# Mutational analysis of a nanobody modeled against hemerythrin

The starting design is a 120-residue nanobody (VHH) that sits on a largely helical face of hemerythrin from Desulfovibrio. All structures and effects on binding described here are computational estimates that have not been tested experimentally.

Target sequence: MPMLEWNESLSINFTEIDDQHKELITMINVLYDMMISNNNSDQDVLNIISDLHTYILEHFGAEVRIMKKYDYPETPAHINEHKEFIAKVNEVENLCNNGAANTSMEILNYLSTWLVQHINDTDKRLGMFIHSQSAN

Starting nanobody: EVQLVESGGGLVQAGGSLRLSCAASGFTVSNDISYWYRQAPGKEREWVAAIFSGDYTSYADSVKGRFTISRDNSKNTVYLQMNSLKPEDTAVYYCNVLRRLGPVGAERYWGQGTQVTVSS

A model of the two together, with the target as the first chain:
């Protein structure tokens, strides 16, 4: 059973971003499966965390490009949420790379909870703004 | 200079097989996420398969069990083995790599594409 499931309530009605959110969910589920299986090395976990970090950077970059394209008024606040999350992901990856801590279910729960909240609130407001511009 | 060059496309009868190659230069694919995408005429580009930096793989439902993505780090090349091909698989196939450039930067690179045509 996956930790997160995509459903249409998570859609912001913007295909590029919805597809990226689906991929982020997939990566979180892979990491979850690795943690519960006990068949994985510390390096395997580190590799998935690094991949997640890389994808988050690209995904937030895509959101910034879209916010600038549509002249979205809440761009500064949206970017600040991104910066806070990137800082946390950087912290987690650095700890894992330095052997200070193994990835825990607390970290995974934080990442998954943050992602769902960001999609359902902050990204949904972006999606609604974009569609209000298209209707006008 | 970063380049991705796809090859191995062509015309094949339904039920046949092809192997696509994506040769990378200017960077090493072993530490990046690599993808295959495809675009059929008149349709949006769609994701097909991914191979992560740790060699874990993921596939679109439409190709699971028929396609296999792999990587040969000694050749700096990503592959897509396509078996049991169907006319619906007809598309231009694109290689794509997502590369981290630092703690806050990432960049996605695309190849030029290679045509796959599956005849009935």
């Amino acid at each position: 059973m996956p930790m997160l499931e995509w459903n249409e309530s998570l859609s912001i009605n913007f295909t590029e971003i919805d597809d990226q959110h689906k991929e982020l969910i997939t990566m979180i589920n892979v990491l979850y499966d690795m943690m519960i299986s006990n068949n994985n090395s510390d390096q395997d976990v580190l590799n998935i965390i690094s991949d997640l970090h890389t994808y988050i950077l690209e995904h937030f970059g895509a959101e910034v490009r879209i916010m600038k394209k549509y002249d979205y008024p809440e761009t500064p606040a949206h970017i600040n949420e991104h910066k806070e999350f990137i800082a946390k992901v950087n912290e987690v990856e650095n700890l894992c790379n330095n052997g200070a801590a193994n990835t825990s279910m607390e970290i995974l729960n934080y990442l998954s909870t943050w992602l769902v909240q960001h999609i359902n609130d902050t990204d949904k407001r972006l999606g609604m703004f974009i569609h209000s511009q298209s209707a006008n | 200079e970063v380049q991705l060059v796809e090859s191995g496309g062509g015309l094949v009868q339904a039920g046949g097989s092809l192997r696509l190659s994506c040769a990378a230069s200017g960077f090493t694919v072993s530490n990046d996420i690599s993808y295959w995408y495809r675009q059929a005429p008149g349709k949006e580009r769609e994701w097909v398969a991914a191979i992560f930096s740790g060699d874990y793989t993921s596939y679109a439902d439409s190709v699971k069990g028929r396609f296999t993505i792999s990587r040969d780090n000694s050749k700096n090349t990503v592959y897509l083995q396509m078996n049991s091909l169907k006319p619906e698989d007809t598309a231009v196939y694109y290689c794509n790599v997502l590369r981290r450039l630092g703690p806050v930067g990432a960049e996605r690179y695309w190849g030029q594409g290679t045509q796959v045509t599956v005849s009935s």

Numbering is sequential along each chain, not by an antibody scheme, and residues are the nanobody's unless labeled as the target's. In CDR1, I33 rests against target D51 and Y35 against target E23. In CDR2, F52 covers target M27 and D51, while S53 hydrogen-bonds to target D51 and the N47 backbone. CDR3 lies along the target helix carrying H53 to E58. This design is the first lead.

## 1. CDR3 positions 100 and 108

R100->K with R108->Y is predicted to be strongly deleterious. In the lead, R100 hydrogen-bonds to target S50 and H53 and forms a salt bridge with target E93, while R108 pairs with target E58. The variant has no reliable placement. Lysine offers fewer hydrogen bonds and tyrosine lacks the charge, so either could be responsible.

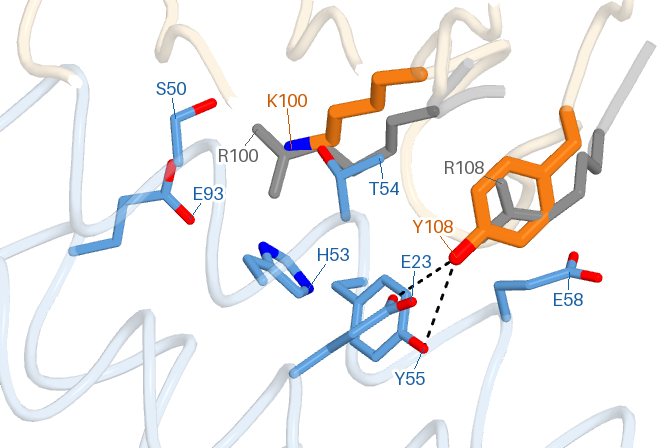
R100->K and R108->Y near target H53, E58 and E93, with old side chains gray, new ones orange and target residues blue. These views use one predicted model apiece and draw its polar contacts as dashes; the description keeps to bonds found in a majority of the models.

## 2. Positions 33 and 106

I33->H in CDR1 and A106->W in CDR3 give a far inferior design by the score. The original side chains rest against target D51 and E58, respectively. Bulky rings may not fit there, but without a dependable pose this remains an inference.

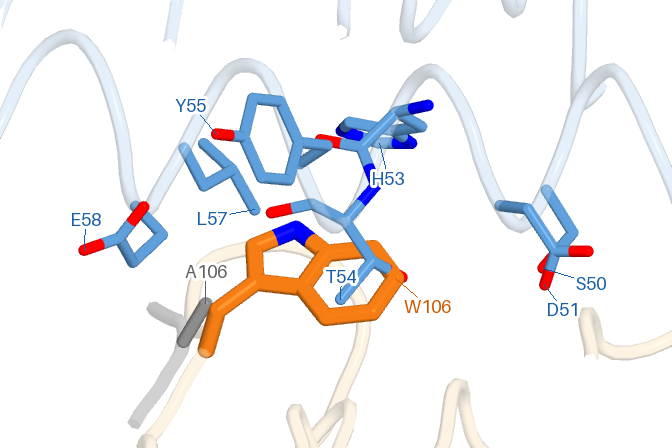
A106->W near target L57 and E58, overlaid on the lead's pose.

## 3. Positions 54 and 103

G54->T in CDR2 with P103->N in CDR3 is predicted to be neutral. Threonine adds packing against target N47 and I48, and F52 reaches target V30. However, the backbone hydrogen bond from position 103 to target H53 disappears, as does the bond from S53 to target N47. Gains and losses may cancel, and the lead stands.

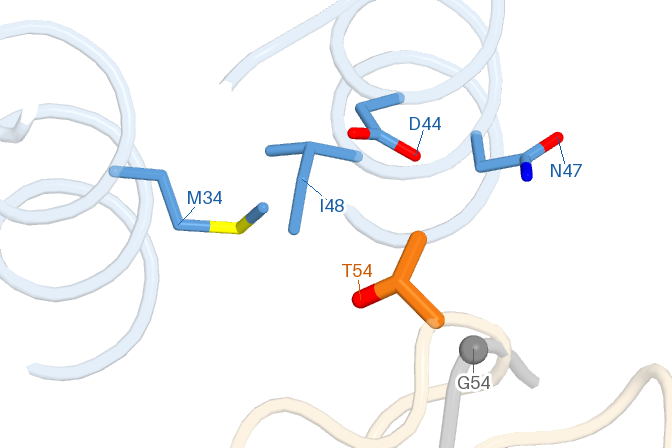
G54->T beside target N47 and I48.

## 4. CDR3 position 103

P103->T alone is predicted to be harmless but brings no gain. Threonine only grazes target L57, and the backbone bond to target H53 is lost. Elsewhere, F52 gains target V30, S53 loses its bond to target N47, and R100 leaves target L57. Proline thus appears dispensable.

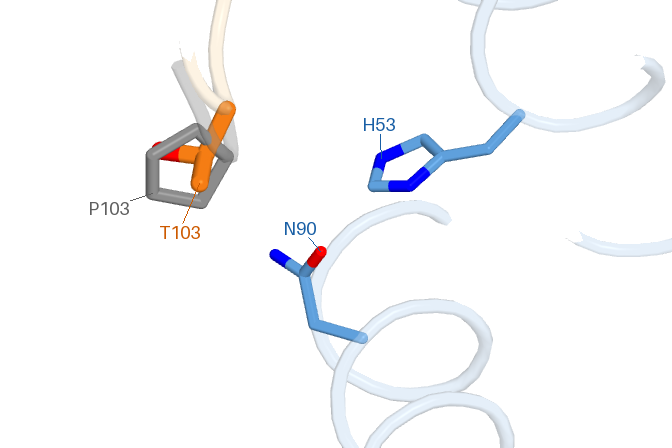
P103->T with target H53 and N90.

## 5. Positions 35 and 105

Combining Y35->R in CDR1 with G105->P in CDR3 is computed to be highly unfavorable, and the pose becomes uncertain. Y35 lies against target E23, while G105 skims target L57. Arginine might seem suited to a glutamate neighbor, but its length, or proline's restriction of the loop, could outweigh any attraction.

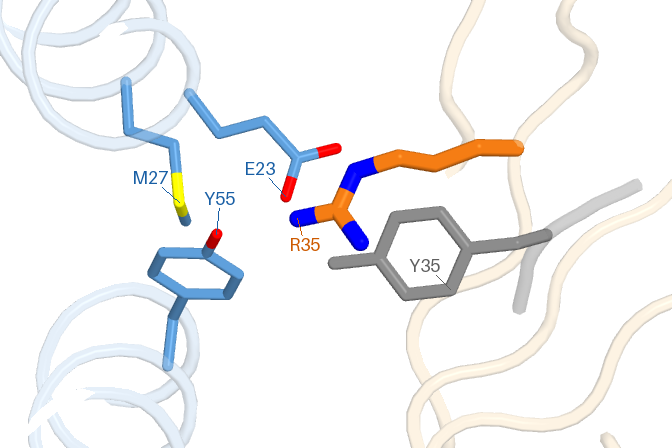
Y35->R among target E23, M27 and Y55.

## 6. CDR3 positions 98 and 100

L98->F plus R100->L is predicted to destabilize the complex severely. L98 nestles against target T54, Y55 and E58, where phenylalanine may be too large. Leucine at 100 cannot reproduce arginine's polar bonds. No convincing pose emerges to distinguish these explanations.

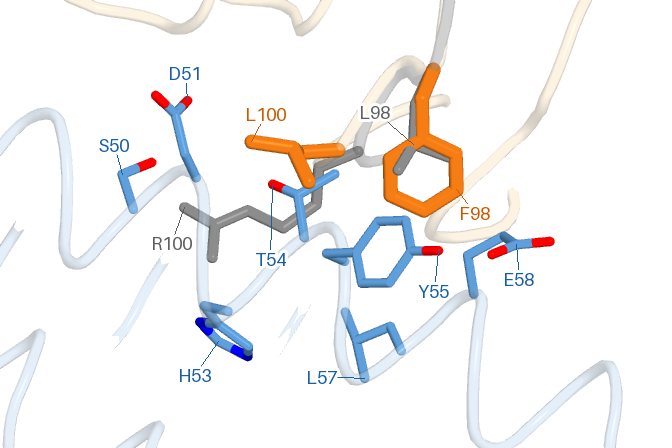
L98->F and R100->L along target S50 to E58, overlaid on the lead's pose.

## 7. Positions 52 and 104

F52->Y in CDR2 with V104->F in CDR3 is predicted to be beneficial. Tyrosine keeps the ring against target M27, trades target D51 for I48, and adds a hydrogen bond to target E23. Phenylalanine firms up valine's marginal contact with target I86, although R100 loses target L57. Either mutation could supply the gain, and both enter the current lead.

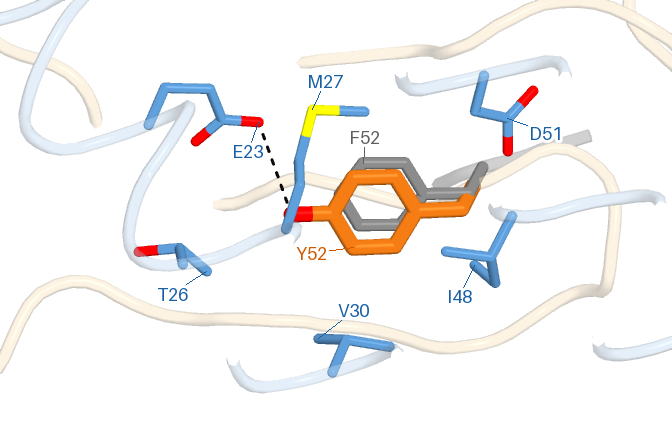
F52->Y near target E23, M27 and I48.

## 8. CDR3 positions 98 and 103

By the score, L98->Q with P103->F is far inferior. The model cannot settle on a pose. Glutamine puts a polar amide where leucine meets target T54 and Y55, and phenylalanine adds bulk near target H53. Position 103 tolerated smaller replacements, which casts suspicion on 98 without clearing the new ring.

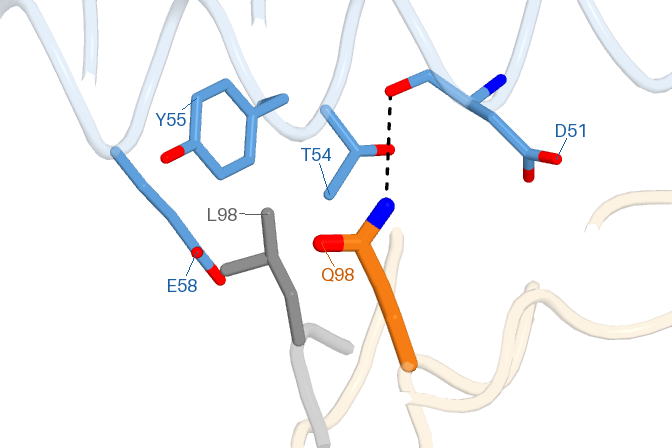
L98->Q facing target T54, Y55 and E58.

## 9. CDR2 position 52

The single mutation Y52->P is predicted to be harmful. Proline contacts target D51 but gives up target M27, I48 and the E23 hydrogen bond. Y35 and S53 also lose bonds, to target E23 and N47. A new G54 backbone bond to target D51 and added CDR3 packing on target L57 do not compensate, suggesting that the ring's reach into the hydrophobic patch matters.

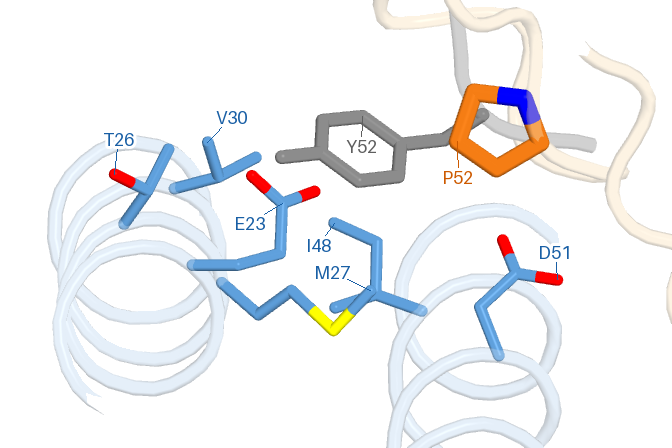
Y52->P with target E23, M27, I48 and D51.

## 10. CDR2 positions 52 and 56

Y52->Q together with Y56->E is predicted to be strongly deleterious. In the current lead, Y56 covers target V30, M34 and I48 and hydrogen-bonds to target N40. The variant, which cannot be placed reliably, removes both rings from this patch and could bring a repulsive charge near target D44.

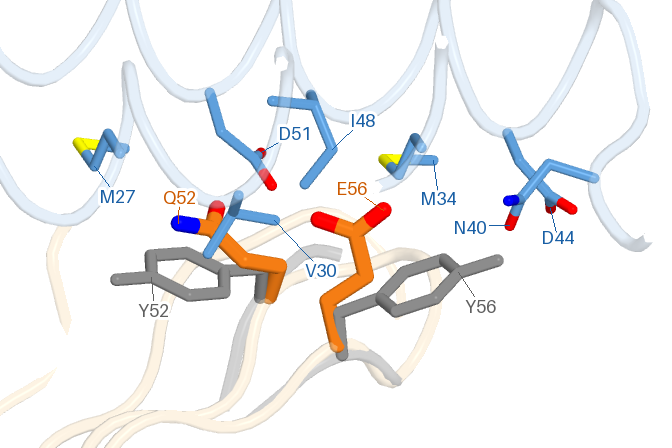
Y52->Q and Y56->E near target M27, M34 and D44, overlaid on the lead's pose.

## 11. CDR2 positions 52 and 56

The pair Y52->I and Y56->W is computed to be very unfavorable, with no trustworthy pose. Both side chains are hydrophobic, so that property alone seems insufficient. Branched isoleucine may cover target M27 poorly, or tryptophan may crowd target M34 and I48.

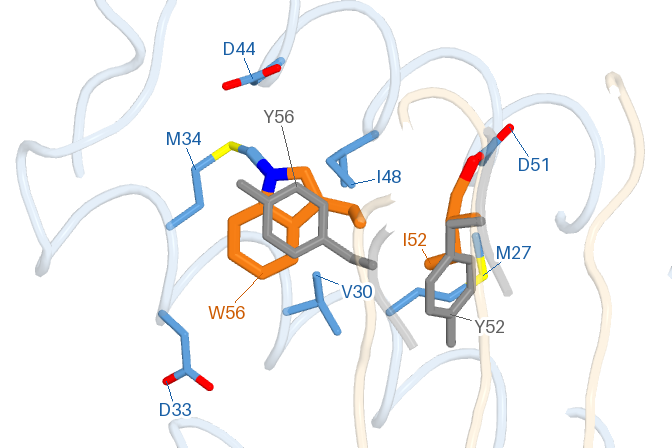
Y52->I and Y56->W around target M27, M34 and I48.

## 12. CDR1 positions 32 and 35

D32->H with Y35->S is far superior by the score, and both are carried forward. Position 32 has no persistent target contact before or after. Serine abandons tyrosine's packing and hydrogen bond with target E23 and merely brushes target Y55. Meanwhile, I33 gains packing against target Y55, R100 against target L57, and R108 against target E58. Lost are the S53 bond to target N47, the P103 bond to target H53, and F104's packing with target I86.

This exchange does not readily explain so large a gain. A smaller residue at 35 may let the nanobody seat better, or removing D32 may ease repulsion from an acidic surface.

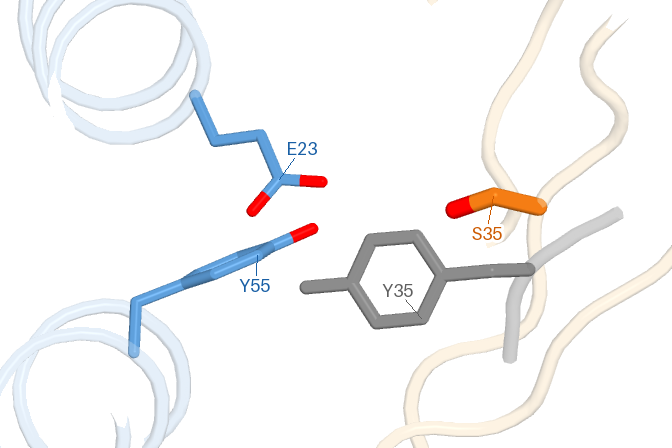
Y35->S near target E23 and Y55.

## 13. Positions 35 and 58

S35->N in CDR1 and S58->D in CDR2 are together predicted to be very harmful. The serines lightly touch target Y55 and V30, respectively, and the variant's placement is unresolved. Asparagine may crowd its site, or aspartate may be poorly accommodated beside a nonpolar valine.

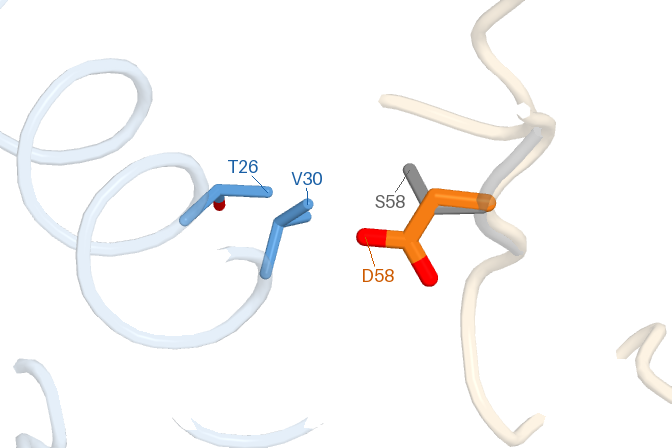
S58->D near target T26 and V30, overlaid on the lead's pose.

## 14. Positions 52 and 100

Y52->D in CDR2 with R100->Y in CDR3 is predicted to destabilize the complex greatly. No credible pose remains. Aspartate puts a charge where the ring meets target M27 and I48. Tyrosine replaces a flexible arginine that lies along target H53, T54 and L57 and hydrogen-bonds to T54. Either mismatch could suffice.

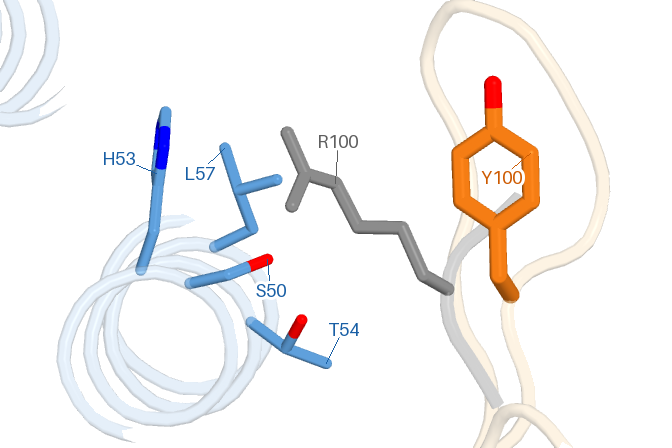
R100->Y beside target H53, T54 and L57, overlaid on the lead's pose.

## 15. CDR2 position 56

Y56->R is predicted to be helpful and joins the current lead. Arginine loses target V30 but retains packing with target M34 and I48, while adding a hydrogen bond to the target N39 backbone and a salt bridge with target D44. Its aliphatic stem and charged tip appear well matched to a hydrophobic patch with an acidic rim.

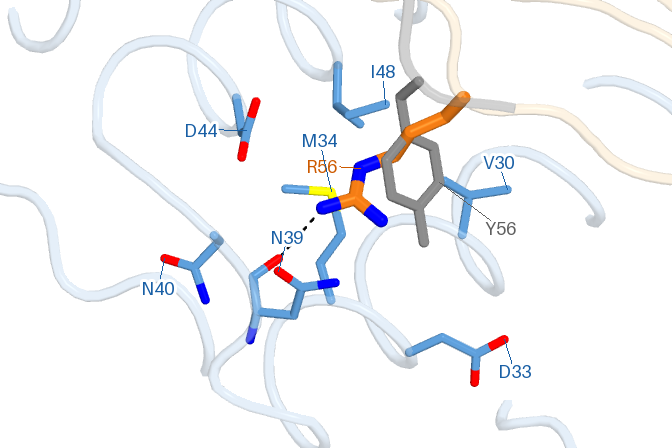
Y56->R among target M34, N39, D44 and I48.

## 16. Positions 56 and 104

R56->Y in CDR2 with F104->E in CDR3 is predicted to be neutral, leaving the current lead in place. Tyrosine recovers target V30 but forfeits the bonds to target N39 and D44. Position 104 only grazes target L57 with either side chain. Glutamate may offset the reversion, or arginine's advantage may be modest; the contacts do not settle this.

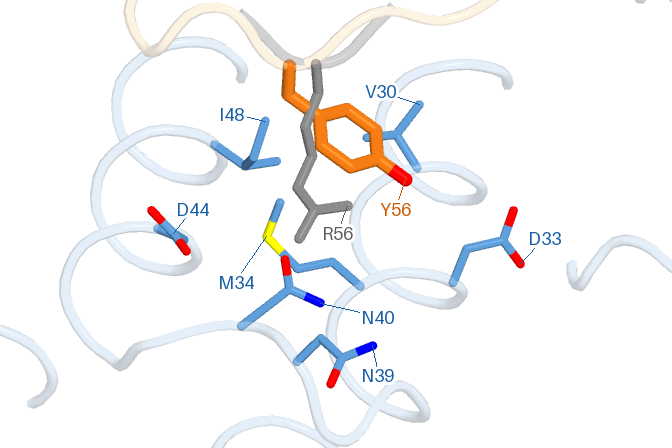
R56->Y near target V30, M34, D44 and I48.

## What the target favors

Design 15 is the best overall and is far superior to the start by the score. It carries D32->H, Y35->S, F52->Y, Y56->R and V104->F.

Final nanobody: EVQLVESGGGLVQAGGSLRLSCAASGFTVSNHISSWYRQAPGKEREWVAAIYSGDRTSYADSVKGRFTISRDNSKNTVYLQMNSLKPEDTAVYYCNVLRRLGPFGAERYWGQGTQVTVSS

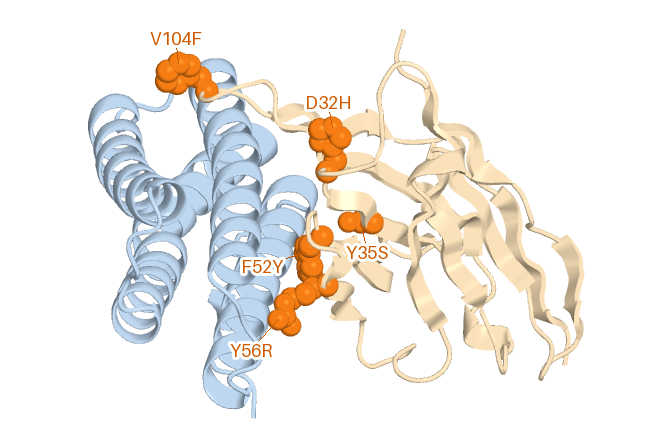
The final complex, with the target pale blue, the nanobody pale orange and side chains that differ from the start as orange spheres.

In CDR2, the predictions favor an aromatic ring at 52, which in the final model covers target M27, V30 and Y55. S53 hydrogen-bonds to target D51. Arginine suits 56, spanning target M34 and I48 to reach D44, although tyrosine remains workable.

In CDR3, they favor keeping L98, R100 and a small A106 along target T54 to E58, with R108 bridging target E23 and E58. These residues were changed only in pairs, so their individual importance is inferred. Positions 103 and 104 appear more permissive.

In CDR1, I33 meets target D51, T54 and Y55, and the preferred combination is histidine at 32 with serine at 35. The framework also contributes: Y37 hydrogen-bonds to target E23, E44 hydrogen-bonds to target T15, R45 pairs with target D19, and W47 rests against target T26.

The predictions disfavor losing the ring at 52. More tentatively, they argue against replacing the CDR3 arginines, adding bulk at 33, 98 or 106, and placing acidic side chains at 52, 56 or 58.